# Designing a nanobody against a PadR family transcriptional regulator

The target is a PadR family transcriptional regulator from Clostridia; the sequence shown may be only one domain of it.

Target sequence: MDHGSGHRHGDCKCAGAPMERFVQPCLLLLLHRQSTHGYDLIHSLEEFGFTDNEADPGTVYRNLRRMEEEGLVSSRWETGGGGPAKRLYRLTPEGEELLHAWAESVEHNKQRLENFLSRYRREFNTGG

Starting nanobody, numbered sequentially along the chain: EVQLVESGGGLVQAGGSLRLSCVASGIISDNDYLAWYRQPPGNERDWVATIFGKFKKYADSVKGRFTVSRDNAKNTLYLQMNSLEPEDTATYYCWDYFNDIWGQGTLVTVSS

The predicted pose of the binder on its target:
């Protein structure tokens, strides 16, 4: 049984949270930019630095289904272009509200990490 | 090892009120993404409400009747349930998104 199961062992949520927990806010941000099909969302997540295991199709579609159940995104079948129907996802107003809450949370954690790094760099980086 | 423990369930008449509590073994803050789910007898688990910072959202079936809230000093998530209907009968669970943990549930039975 693997003992390292949660970020609370390190007392810092910003350092210990599994990266796959950030799939949701990244999907919300991508959908704010434009409505998007699921397979394109999977591809676009690479720009945020997820590994294949963190942003695999199963994880992405599970997040989309949950977010749709919660009214944070909506979808419709789209036909056209001669191919099979595909689901088009879009951000709802409540999903945008949640995206802003995520941004506040991420900003808070970023500033705590930057405070540590600034002190570290002063200690070991004489040109800084 | 964060644990979540729900309480406050019981038998209540239609139209009544109940407040559920979910006590966390660790610290709860505005940076925690927390939710209530419910599982009606013989059915799948359904989302009820979410709270994250100032963000709150409710399932349409409970909007206007249920209120989610958090007391960080007590490490407790609440679900205030008013105007209860027999369709609200379920085992209610709290869920912590970041740790992906569930409580063991508390049974609410609404009789007509």
């Amino acid at each position: 049984m693997d003992h390292g199961s949660g970020h609370r062992h390190g007392d810092c949520k910003c350092a210990g949270a599994p990266m796959e927990r950030f799939v949701q806010p990244c999907l919300l941000l991508l959908l704010h930019r434009q409505s998007t099909h699921g397979y394109d969302l999977i591809h676009s997540l690479e720009e945020f630095g997820f590994t294949d295991n963190e942003a695999d199709p199963g994880t992405v579609y599970r997040n989309l289904r949950r977010m749709e159940e919660e009214g944070l995104v909506s979808s419709r079948w789209e036909t056209g272009g001669g191919g099979p129907a595909k689901r088009l996802y879009r951000l709802t107003p409540e999903g945008e509200e949640l995206l802003h809450a995520w941004a506040e949370s991420v900003e808070h954690n970023k500033q705590r990490l930057e405070n540590f790094l600034s002190r570290y760099r002063r200690e070991f980086n004489t040109g800084g | 090892e964060v644990q979540l423990v729900e309480s406050g369930g019981g038998l209540v008449q239609a139209g009544g009120s109940l407040r559920l509590s979910c006590v966390a073994s660790g610290i709860i803050s505005d940076n925690d993404y927390l939710a209530w789910y419910r599982q009606p007898p013989g059915n799948e688990r359904d989302w009820v409400a979410t709270i994250f910072g100032k963000f709150k959202k409710y399932a349409d079936s409970v909007k206007g009747r249920f209120t989610v809230s958090r007391d960080n000093a007590k490490n407790t998530l609440y679900l205030q349930m008013n105007s209860l209907e027999p369709e609200d009968t379920a085992t209610y669970y709290c869920w912590d998104y970041f740790n992906d943990i569930w409580g063991q549930g508390t049974l609410v039975t609404v009789s007509s």

Every structure and every verdict on binding below is computed, and none has been measured at the bench.

## G26E, Y33N, Y97Q and D100Q

The first candidate carries four mutations. In CDR1, G26E changes a residue with no steady contact, while Y33N replaces a tyrosine that hydrogen-bonds to the target's Q24 and E70 and lies against Q24, L98 and W102. In CDR3, Y97Q removes a tyrosine that rests on R21, R66 and W102 and hydrogen-bonds to R21, and D100Q removes an acid that forms a salt bridge with R21.

Together they are predicted to diminish binding, so the starting design remains the best design so far. The binder shifts on the target. N33 keeps only the hydrogen bond to Q24, Q97 touches Q24 and W102, Q100 makes only faint contact with R21 and R66, and E26 just reaches K13. Losing the negative charge opposite R21 may contribute, but four mutations made together cannot be told apart.

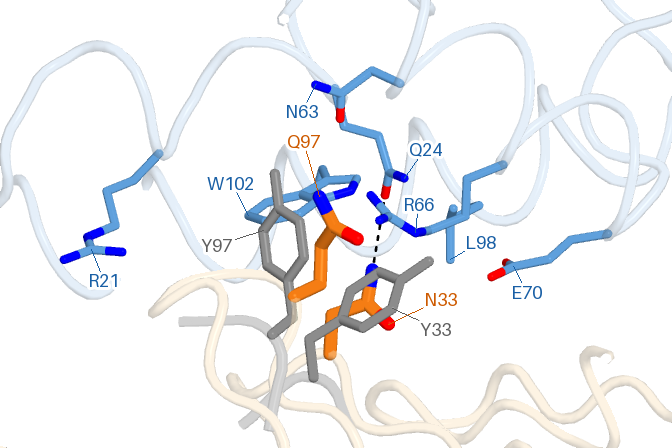
Close-up of Y33N and Y97Q, with the old side chains in gray, the new ones in orange and target residues including Q24, E70 and W102 in blue. Dashes in these pictures mark polar contacts in a single prediction; the text counts only contacts that most of the models share.

## N31D and F52L

Two mutations go into the starting design. N31D is in CDR1, where N31 only grazes the target's S105 and H108. F52L is in CDR2, where F52 sits against L98, A101, W102 and S105.

This candidate is expected to be a stronger binder and becomes the best design so far. D31 now touches S105 and H108, hydrogen-bonds to both (to S105 through its own backbone), and forms a salt bridge with R112. L52 keeps L98, A101 and W102 but gives up S105. The new negative charge near R112 plausibly helps, though the pair was not tested separately.

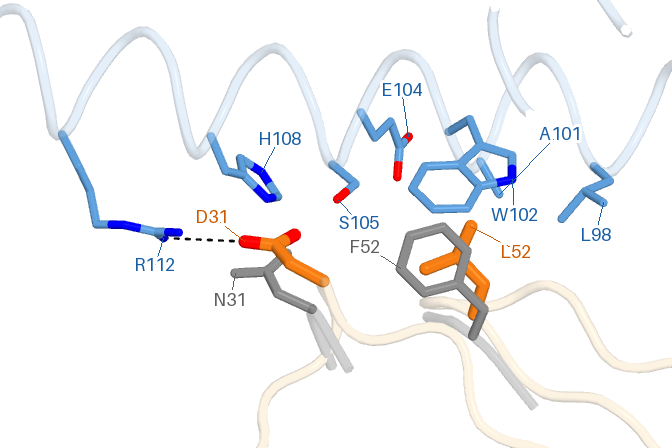
Close-up of N31D and F52L, with target residues including L98, W102, H108 and R112.

## F55H

A single mutation in CDR2 replaces F55, whose aromatic ring lies against the target's L72, E97 and L98.

F55H is predicted to be severely damaging, and the best design so far is unchanged. H55 still touches E97 and L98 and picks up A101, but it loses L72. In CDR1, D31 also loses its close packing against S105 and H108. Histidine is smaller and more polar than phenylalanine, which probably suits the nonpolar L72 and L98 less well. Because this mutation stands alone, the drop belongs to it.

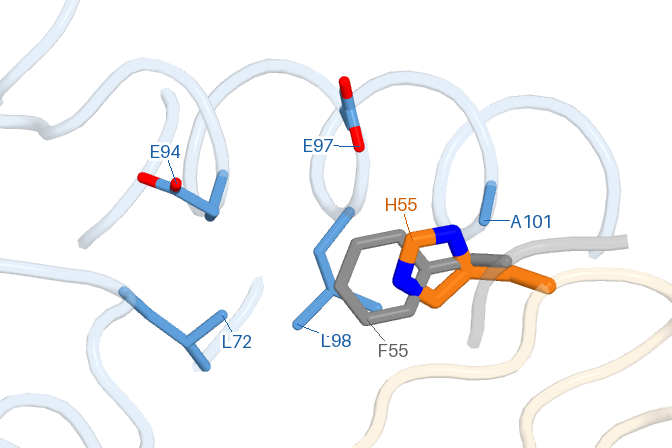
Close-up of F55H, with target residues including L72, E97, L98 and A101.

## Y33D and Y97W

Both mutations replace tyrosines. In the best design so far, Y33 in CDR1 hydrogen-bonds to the target's E70 and lies against Q24, L98 and W102. Y97 in CDR3 touches R21, Q24, R66 and W102, and its side chain hydrogen-bonds to the backbone of R21 and Q24.

The combination is expected to be a far weaker binder and is not carried forward. The model cannot settle on a placement for it, so there are no new contacts to read. One likely problem is that Y33D brings a negative charge close to E70, which is negative too. How much Y97W adds to the loss is unknown.

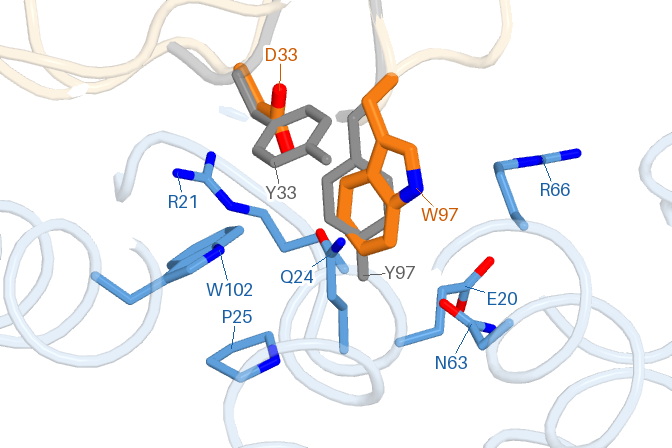
Close-up of Y33D and Y97W, with target residues including R21, Q24, R66 and W102.

## L52R, Y97K, F98R and N99G

This candidate changes one residue in CDR2 and three in CDR3. L52 lies against the target's L98, A101 and W102. Y97 holds R21 and Q24 and also touches R66 and W102, F98 rests on R21 and W102, and N99 has no steady contact.

The set is predicted to diminish binding greatly, and the best design so far stands. Again no reliable placement emerges. Charge offers a possible reason: F98R sets a positive side chain where its neighbor on the target, R21, is already positive. The other three mutations may share the blame.

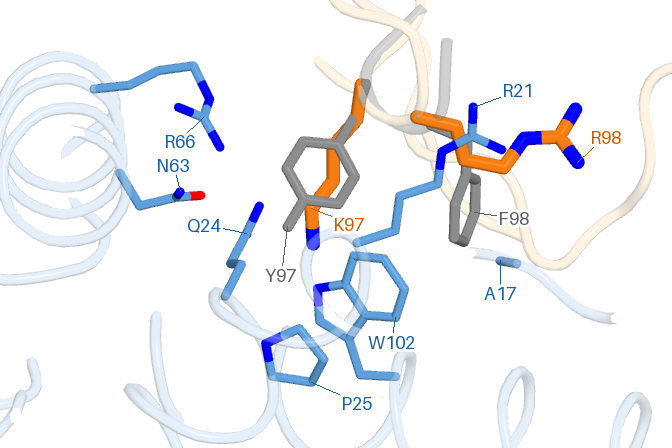
Close-up of Y97K and F98R, laid onto the earlier design's pose, with target residues including R21, Q24, R66 and W102.

## Y33F, F55P, K57L and W95Y

Four contacting residues change at once. Y33 reaches the target's E70, Q24, L98 and W102. In CDR2, F55 covers L72, E97 and L98, while K57 lies along E70, G71 and E94 and hydrogen-bonds to the backbone of E70. In CDR3, W95 stacks its bulk against R66.

The result is predicted to be severely damaging, so none of the four is kept. The binder has no dependable position in the model. K57L gives up a positive charge beside two acids, E70 and E94, which is a plausible part of the loss, but nothing here isolates it.

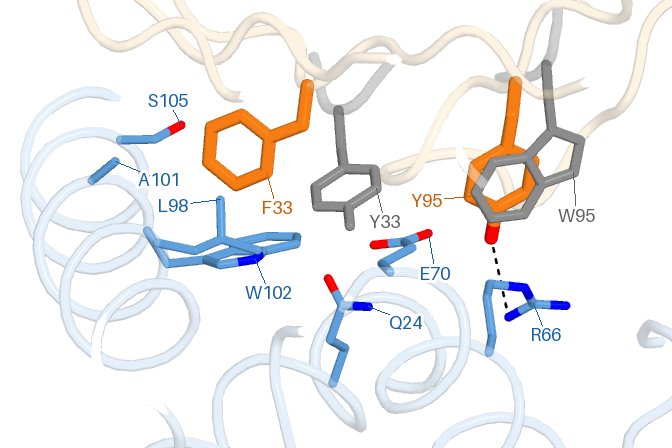
Close-up of Y33F and W95Y, with target residues including Q24, R66, E70 and W102.

## L52F, G53Q, Y97R and F98D

In CDR2, L52F alters the residue against the target's L98, A101 and W102, and G53Q alters a glycine with no steady contact. In CDR3, Y97R alters the residue that holds R21 and Q24, and F98D the one resting on R21 and W102.

As a group these mutations are predicted to be tolerated: binding comes out about level, and the best design so far is kept. The pose shifts somewhat. F52 keeps the old contacts and adds S105, which Q53 also touches. R97 hydrogen-bonds to N63 and to the backbone of R21, but loses contact with R66 and W102. D98 forms a salt bridge with R21, an attraction between opposite charges that may offset losses elsewhere.

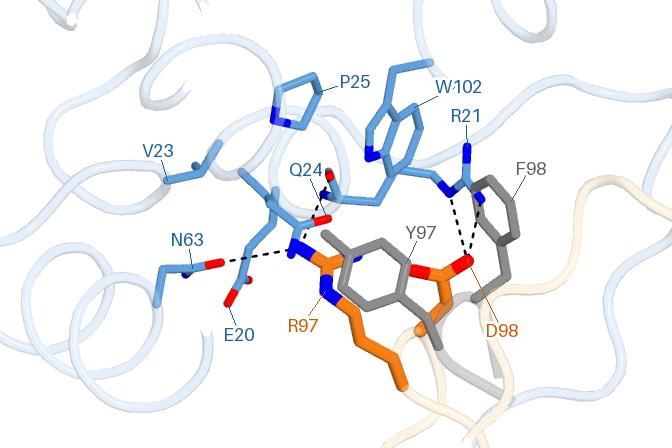
Close-up of Y97R and F98D, with target residues including R21, Q24, N63 and W102.

## D31N, K57F, F98A and N99K

D31 bonds to the target's S105, H108 and R112, K57 lies beside E70 and E94, and F98 rests on R21 and W102. N99 has no steady contact. All four change together.

This candidate is expected to be a weaker binder, and the best design so far remains in place. The binder adopts a different pose. N31 now meets A101 and E104 and keeps a backbone hydrogen bond to S105, F57 moves against Q24, L72 and L98, A98 lands near H108 and N109, and K99 comes just within reach of R112. Two charges that faced opposite charges, D31 and K57, are gone, which may matter, but the changed pose makes residue-by-residue comparison unreliable.

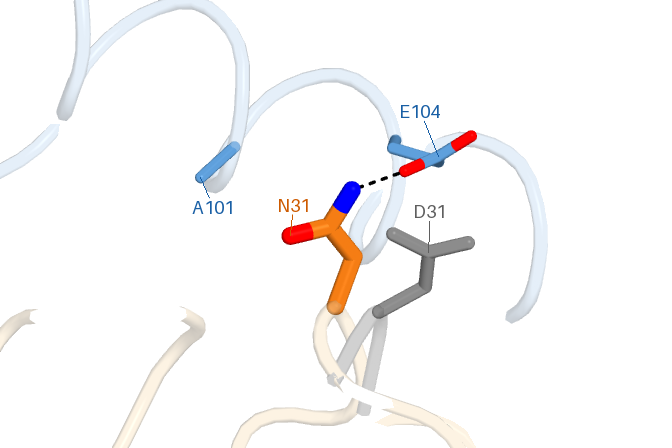
Close-up of D31N, with the old binder laid onto the new pose and the target's A101 and E104 drawn.

## D31H, Y33R, W95D and Y97Q

Two mutations fall in CDR1 and two in CDR3. D31 bonds to the target's S105, H108 and R112. Y33 reaches E70 and lies against Q24, L98 and W102. W95 covers R66, and Y97 touches R21, Q24, R66 and W102.

Overall the change is predicted to be tolerated, with no clear gain, so the best design so far does not move. H31 keeps S105 and H108 but loses the salt bridge to R112. R33 forms a salt bridge with E70, D95 forms one with R66, and Q97 hydrogen-bonds to Q24. The new charge pairs probably compensate for what is lost.

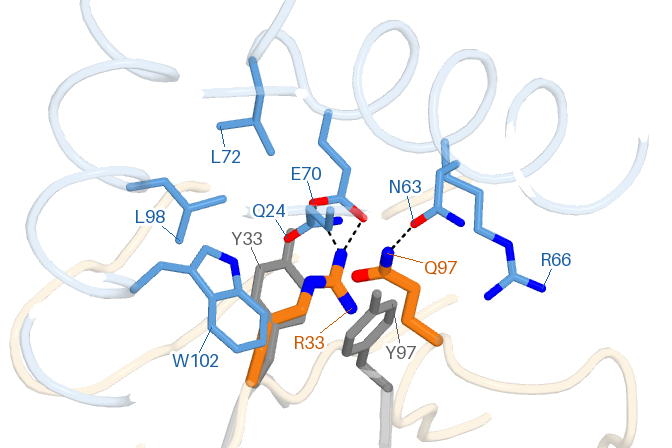
Close-up of Y33R and Y97Q, with target residues including Q24, R66, E70 and W102.

## D31S, Y97L, F98Y and N99K

D31 again starts from its bonds to the target's S105, H108 and R112, Y97 from its hold on R21 and Q24, and F98 from its contact with R21 and W102. N99 touches nothing steadily.

The set is predicted to diminish binding and is dropped. S31 bonds to R21 and S105 but no longer reaches H108 or R112. L97 still touches Q24 and W102, Y98 keeps R21 only, and K99 finds no partner. Leucine's side chain cannot hydrogen-bond, so Y97L gives up the tyrosine's links to R21 and Q24, a likely but unisolated cost.

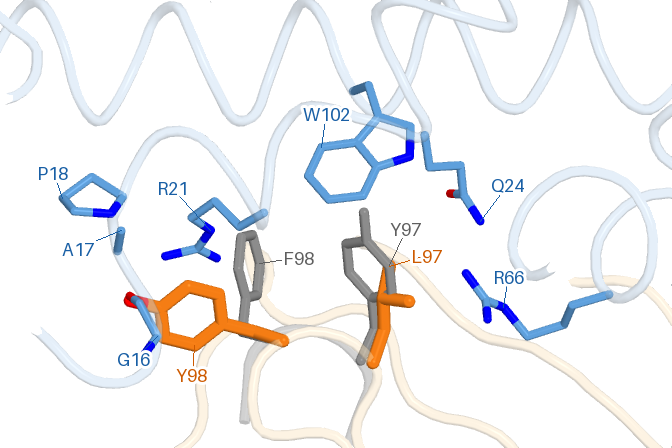
Close-up of Y97L and F98Y, with target residues including A17, R21, Q24 and W102.

## D31E and L52I

Both mutations are conservative. D31E keeps the negative charge facing the target's H108 and R112, and L52I keeps a nonpolar side chain against L98, A101 and W102.

Even so, the pair is expected to be a far weaker binder, and the best design so far holds. The model gives no trustworthy placement. Charge and polarity are preserved at both positions, so the earlier contacts do not explain so large a drop. Side-chain size or shape may matter here, but that remains a guess.

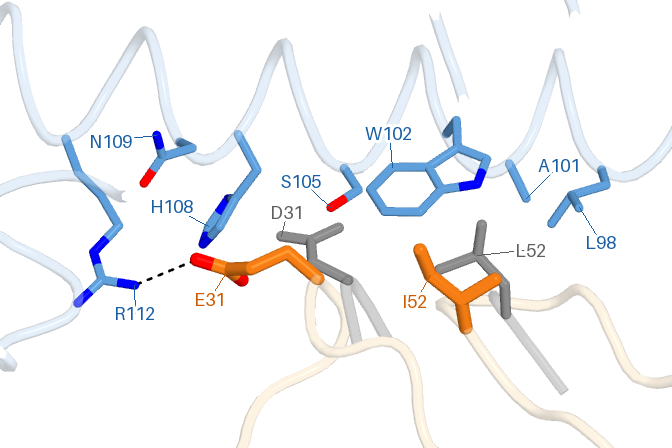
Close-up of D31E and L52I, with target residues including L98, W102, H108 and R112.

## D31P and F98Y

D31P replaces the acid that bonds to the target's S105, H108 and R112. F98Y adds a hydroxyl to the ring resting on R21 and W102.

Binding is predicted to diminish, and neither mutation is kept. P31 has no steady contact at all. Y98 touches A17 and R21 and hydrogen-bonds to R21, but loses W102. Proline has neither the charge nor the polar side chain of aspartate, and that loss probably outweighs the new bond at 98.

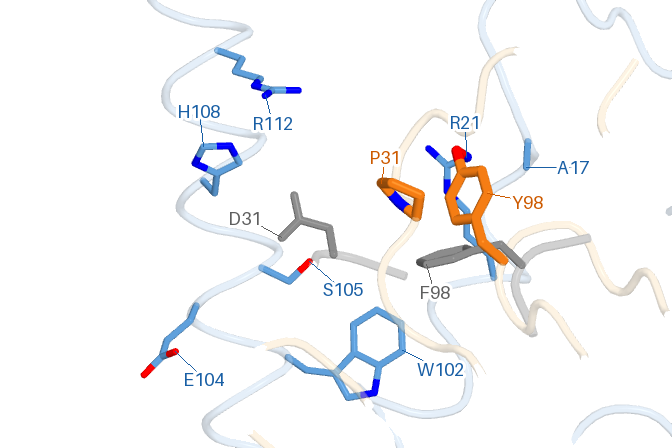
Close-up of D31P and F98Y, with target residues including A17, R21, H108 and R112.

## S29D

This single mutation places an acid in CDR1, where S29 has no steady contact with the target.

S29D is predicted to be tolerated, with binding essentially unchanged, so the best design so far still has S29. D29 comes near the target's K13 and R112 but makes only slight contact. Its charge suits both residues, yet the contact is probably too faint to count for much.

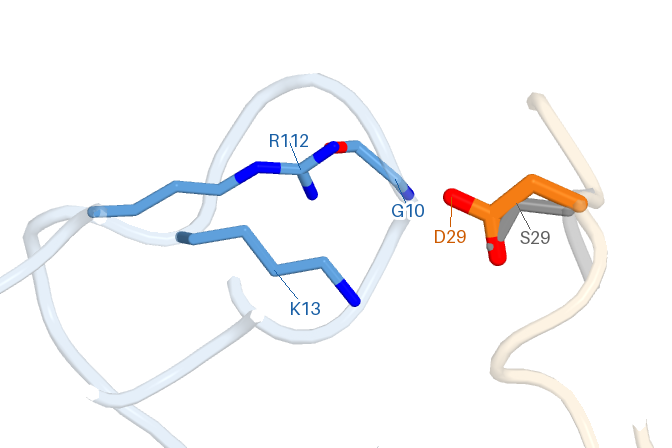
Close-up of S29D, with the old binder laid onto the new pose and the target's G10, K13 and R112 drawn.

## L52W, W95Q, F98Q and N99Y

L52 lies against the target's L98, A101 and W102, W95 against R66, and F98 against R21 and W102. N99 has no steady contact. All four are replaced.

The candidate is predicted to be severely damaging and is set aside. No firm placement results, so new contacts cannot be described. Tryptophan is much larger than leucine and may not fit where L52 sits, although the three CDR3 mutations could be equally responsible.

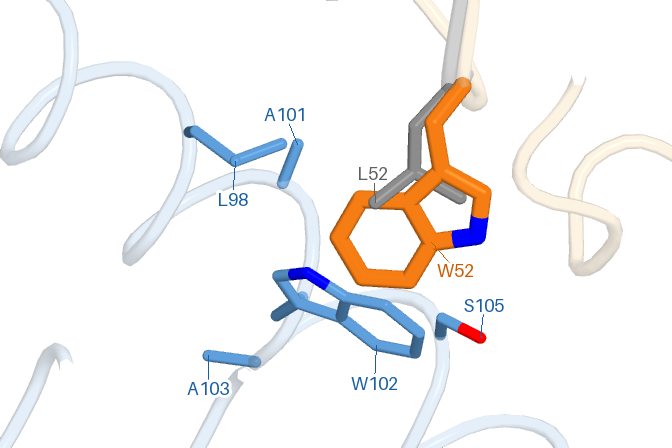
Close-up of L52W, laid onto the earlier design's pose, with target residues including L98, A101 and W102.

## G53R

One mutation in CDR2 replaces G53, which has no steady contact with the target.

G53R is predicted to be advantageous, and the design carrying it becomes the best design so far. R53 lies against E104 and S105 and forms a salt bridge with E104, while D31 gains a hydrogen bond to S105. A positive side chain facing an acid is the likely reason, and here the gain can be credited to a single mutation.

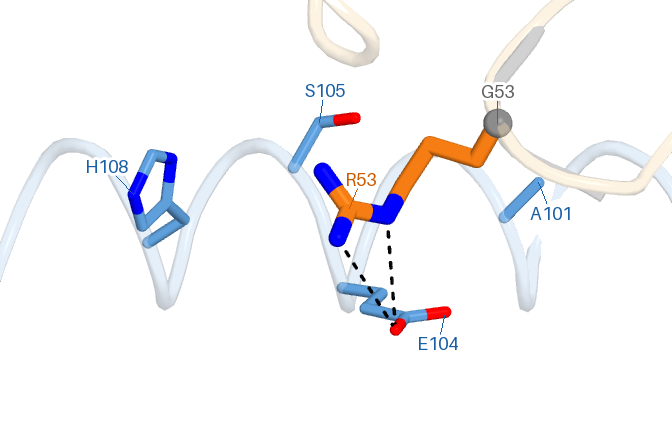
Close-up of G53R, with target residues including A101, E104 and S105.

## S29D, Y33K, D96T and F98D

These four mutations are added to the design that already carries R53. S29 and D96 have no steady contact. Y33 hydrogen-bonds to the target's Q24 and E70 and lies against Q24, L98 and W102, and F98 rests on R21.

The combination is predicted to boost binding and becomes the best design so far. D29 forms a salt bridge with R112, K33 pairs with E70 while keeping Q24 and W102, and D98 pairs with R21. T96 still touches nothing. D100 also gains a salt bridge with R66, although Y37 loses its hydrogen bond to E70. Three new side chains now face opposite charges, a plausible source of the gain, but their shares are unknown.

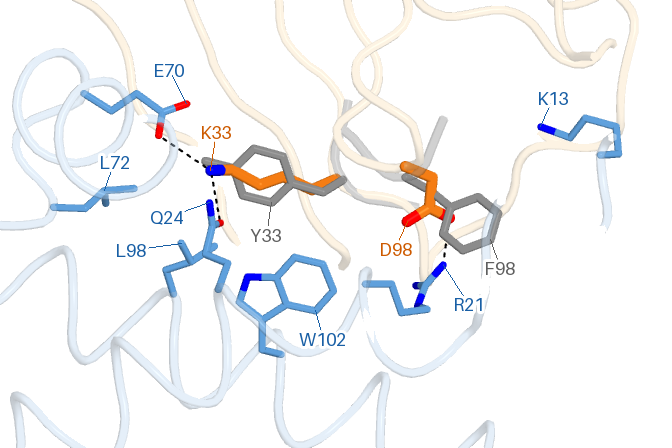
Close-up of Y33K and F98D, with target residues including R21, Q24, E70 and W102.

## L52D

This single mutation puts an acid in CDR2 in place of L52, which lies against the target's L98, A101 and W102.

L52D is expected to be a far weaker binder, so L52 stays. The model finds no stable placement for the binder. A charged side chain is a poor match for this largely nonpolar surface, which is the probable reason, and no other mutation shares the blame.

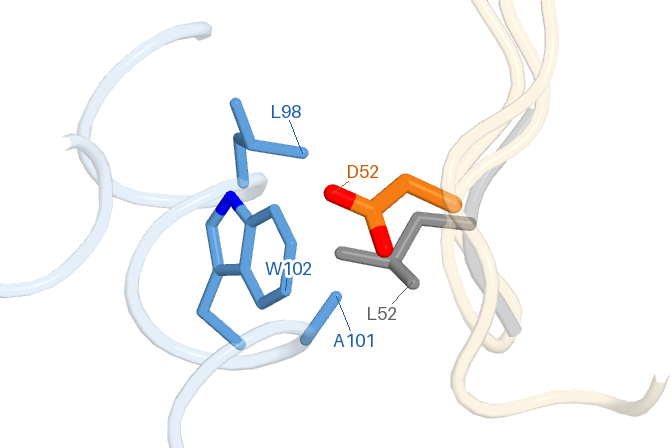
Close-up of L52D, laid onto the earlier design's pose, with the target's L98, A101 and W102 drawn.

## The best design overall

The overall best is the design that combines N31D and F52L, then G53R, then S29D, Y33K, D96T and F98D. It is predicted to bind far more strongly than the starting nanobody.

Final nanobody sequence: EVQLVESGGGLVQAGGSLRLSCVASGIIDDDDKLAWYRQPPGNERDWVATILRKFKKYADSVKGRFTVSRDNAKNTLYLQMNSLEPEDTATYYCWTYDNDIWGQGTLVTVSS

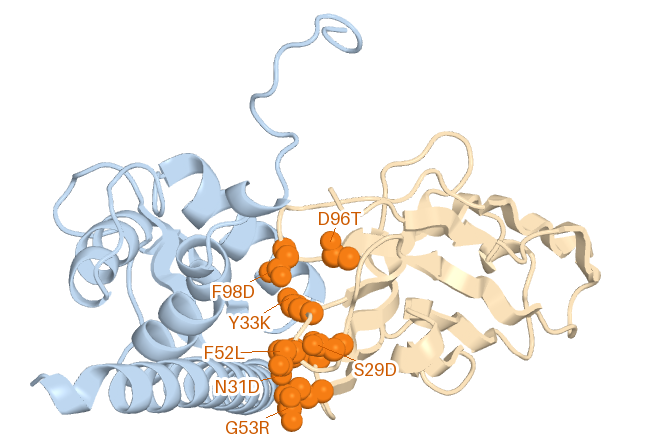
The whole final complex, with the target in pale blue, the binder in pale orange and the side chains that differ from the start as orange spheres.

## What this target wants from a binder

The predictions favor a nonpolar center surrounded by well-placed charges. At the center, CDR2 meets the target's L72, L98, A101 and W102. Position 55 wants phenylalanine: histidine alone is badly damaging, and proline appears only in a failing group. Position 52 favors leucine. Aspartate alone is badly damaging there, and arginine, tryptophan and even isoleucine occur only in groups that fall far behind, while phenylalanine is tolerated in company.

Around that center, opposite charges seem to pay. Arginine at 53, facing E104, has the clearest support because it was tested alone. Position 33 favors a positive side chain near E70, with lysine in the best design and arginine in a tolerated group; aspartate there is best avoided. Lysine at 57 suits E70 and E94, and both groups that replace it lose. Aspartate at 98 suits R21 and appears only in groups that hold level or improve, whereas arginine, alanine, glutamine and tyrosine all sit in losing groups. Aspartate at 100 faces R62 and R66 in the final model, and its one replacement, glutamine, belongs to a losing group.

In CDR1, aspartate at 31 is the best choice seen, near S105 and H108. Histidine is tolerated in company, but asparagine, serine, proline and glutamate all come with losses. Aspartate at 29 is neutral alone and may help only alongside other changes.

In CDR3, tyrosine at 97 and tryptophan at 95 are worth keeping. Some polar or charged replacements are tolerated when new charge pairs form nearby, but none is shown to be better. The main things to avoid are charge or excess bulk at position 52, a smaller or more polar residue at 55, and like charges facing E70 or R21. Most of these lessons come from mutations made together, so they are best treated as leads to test one at a time.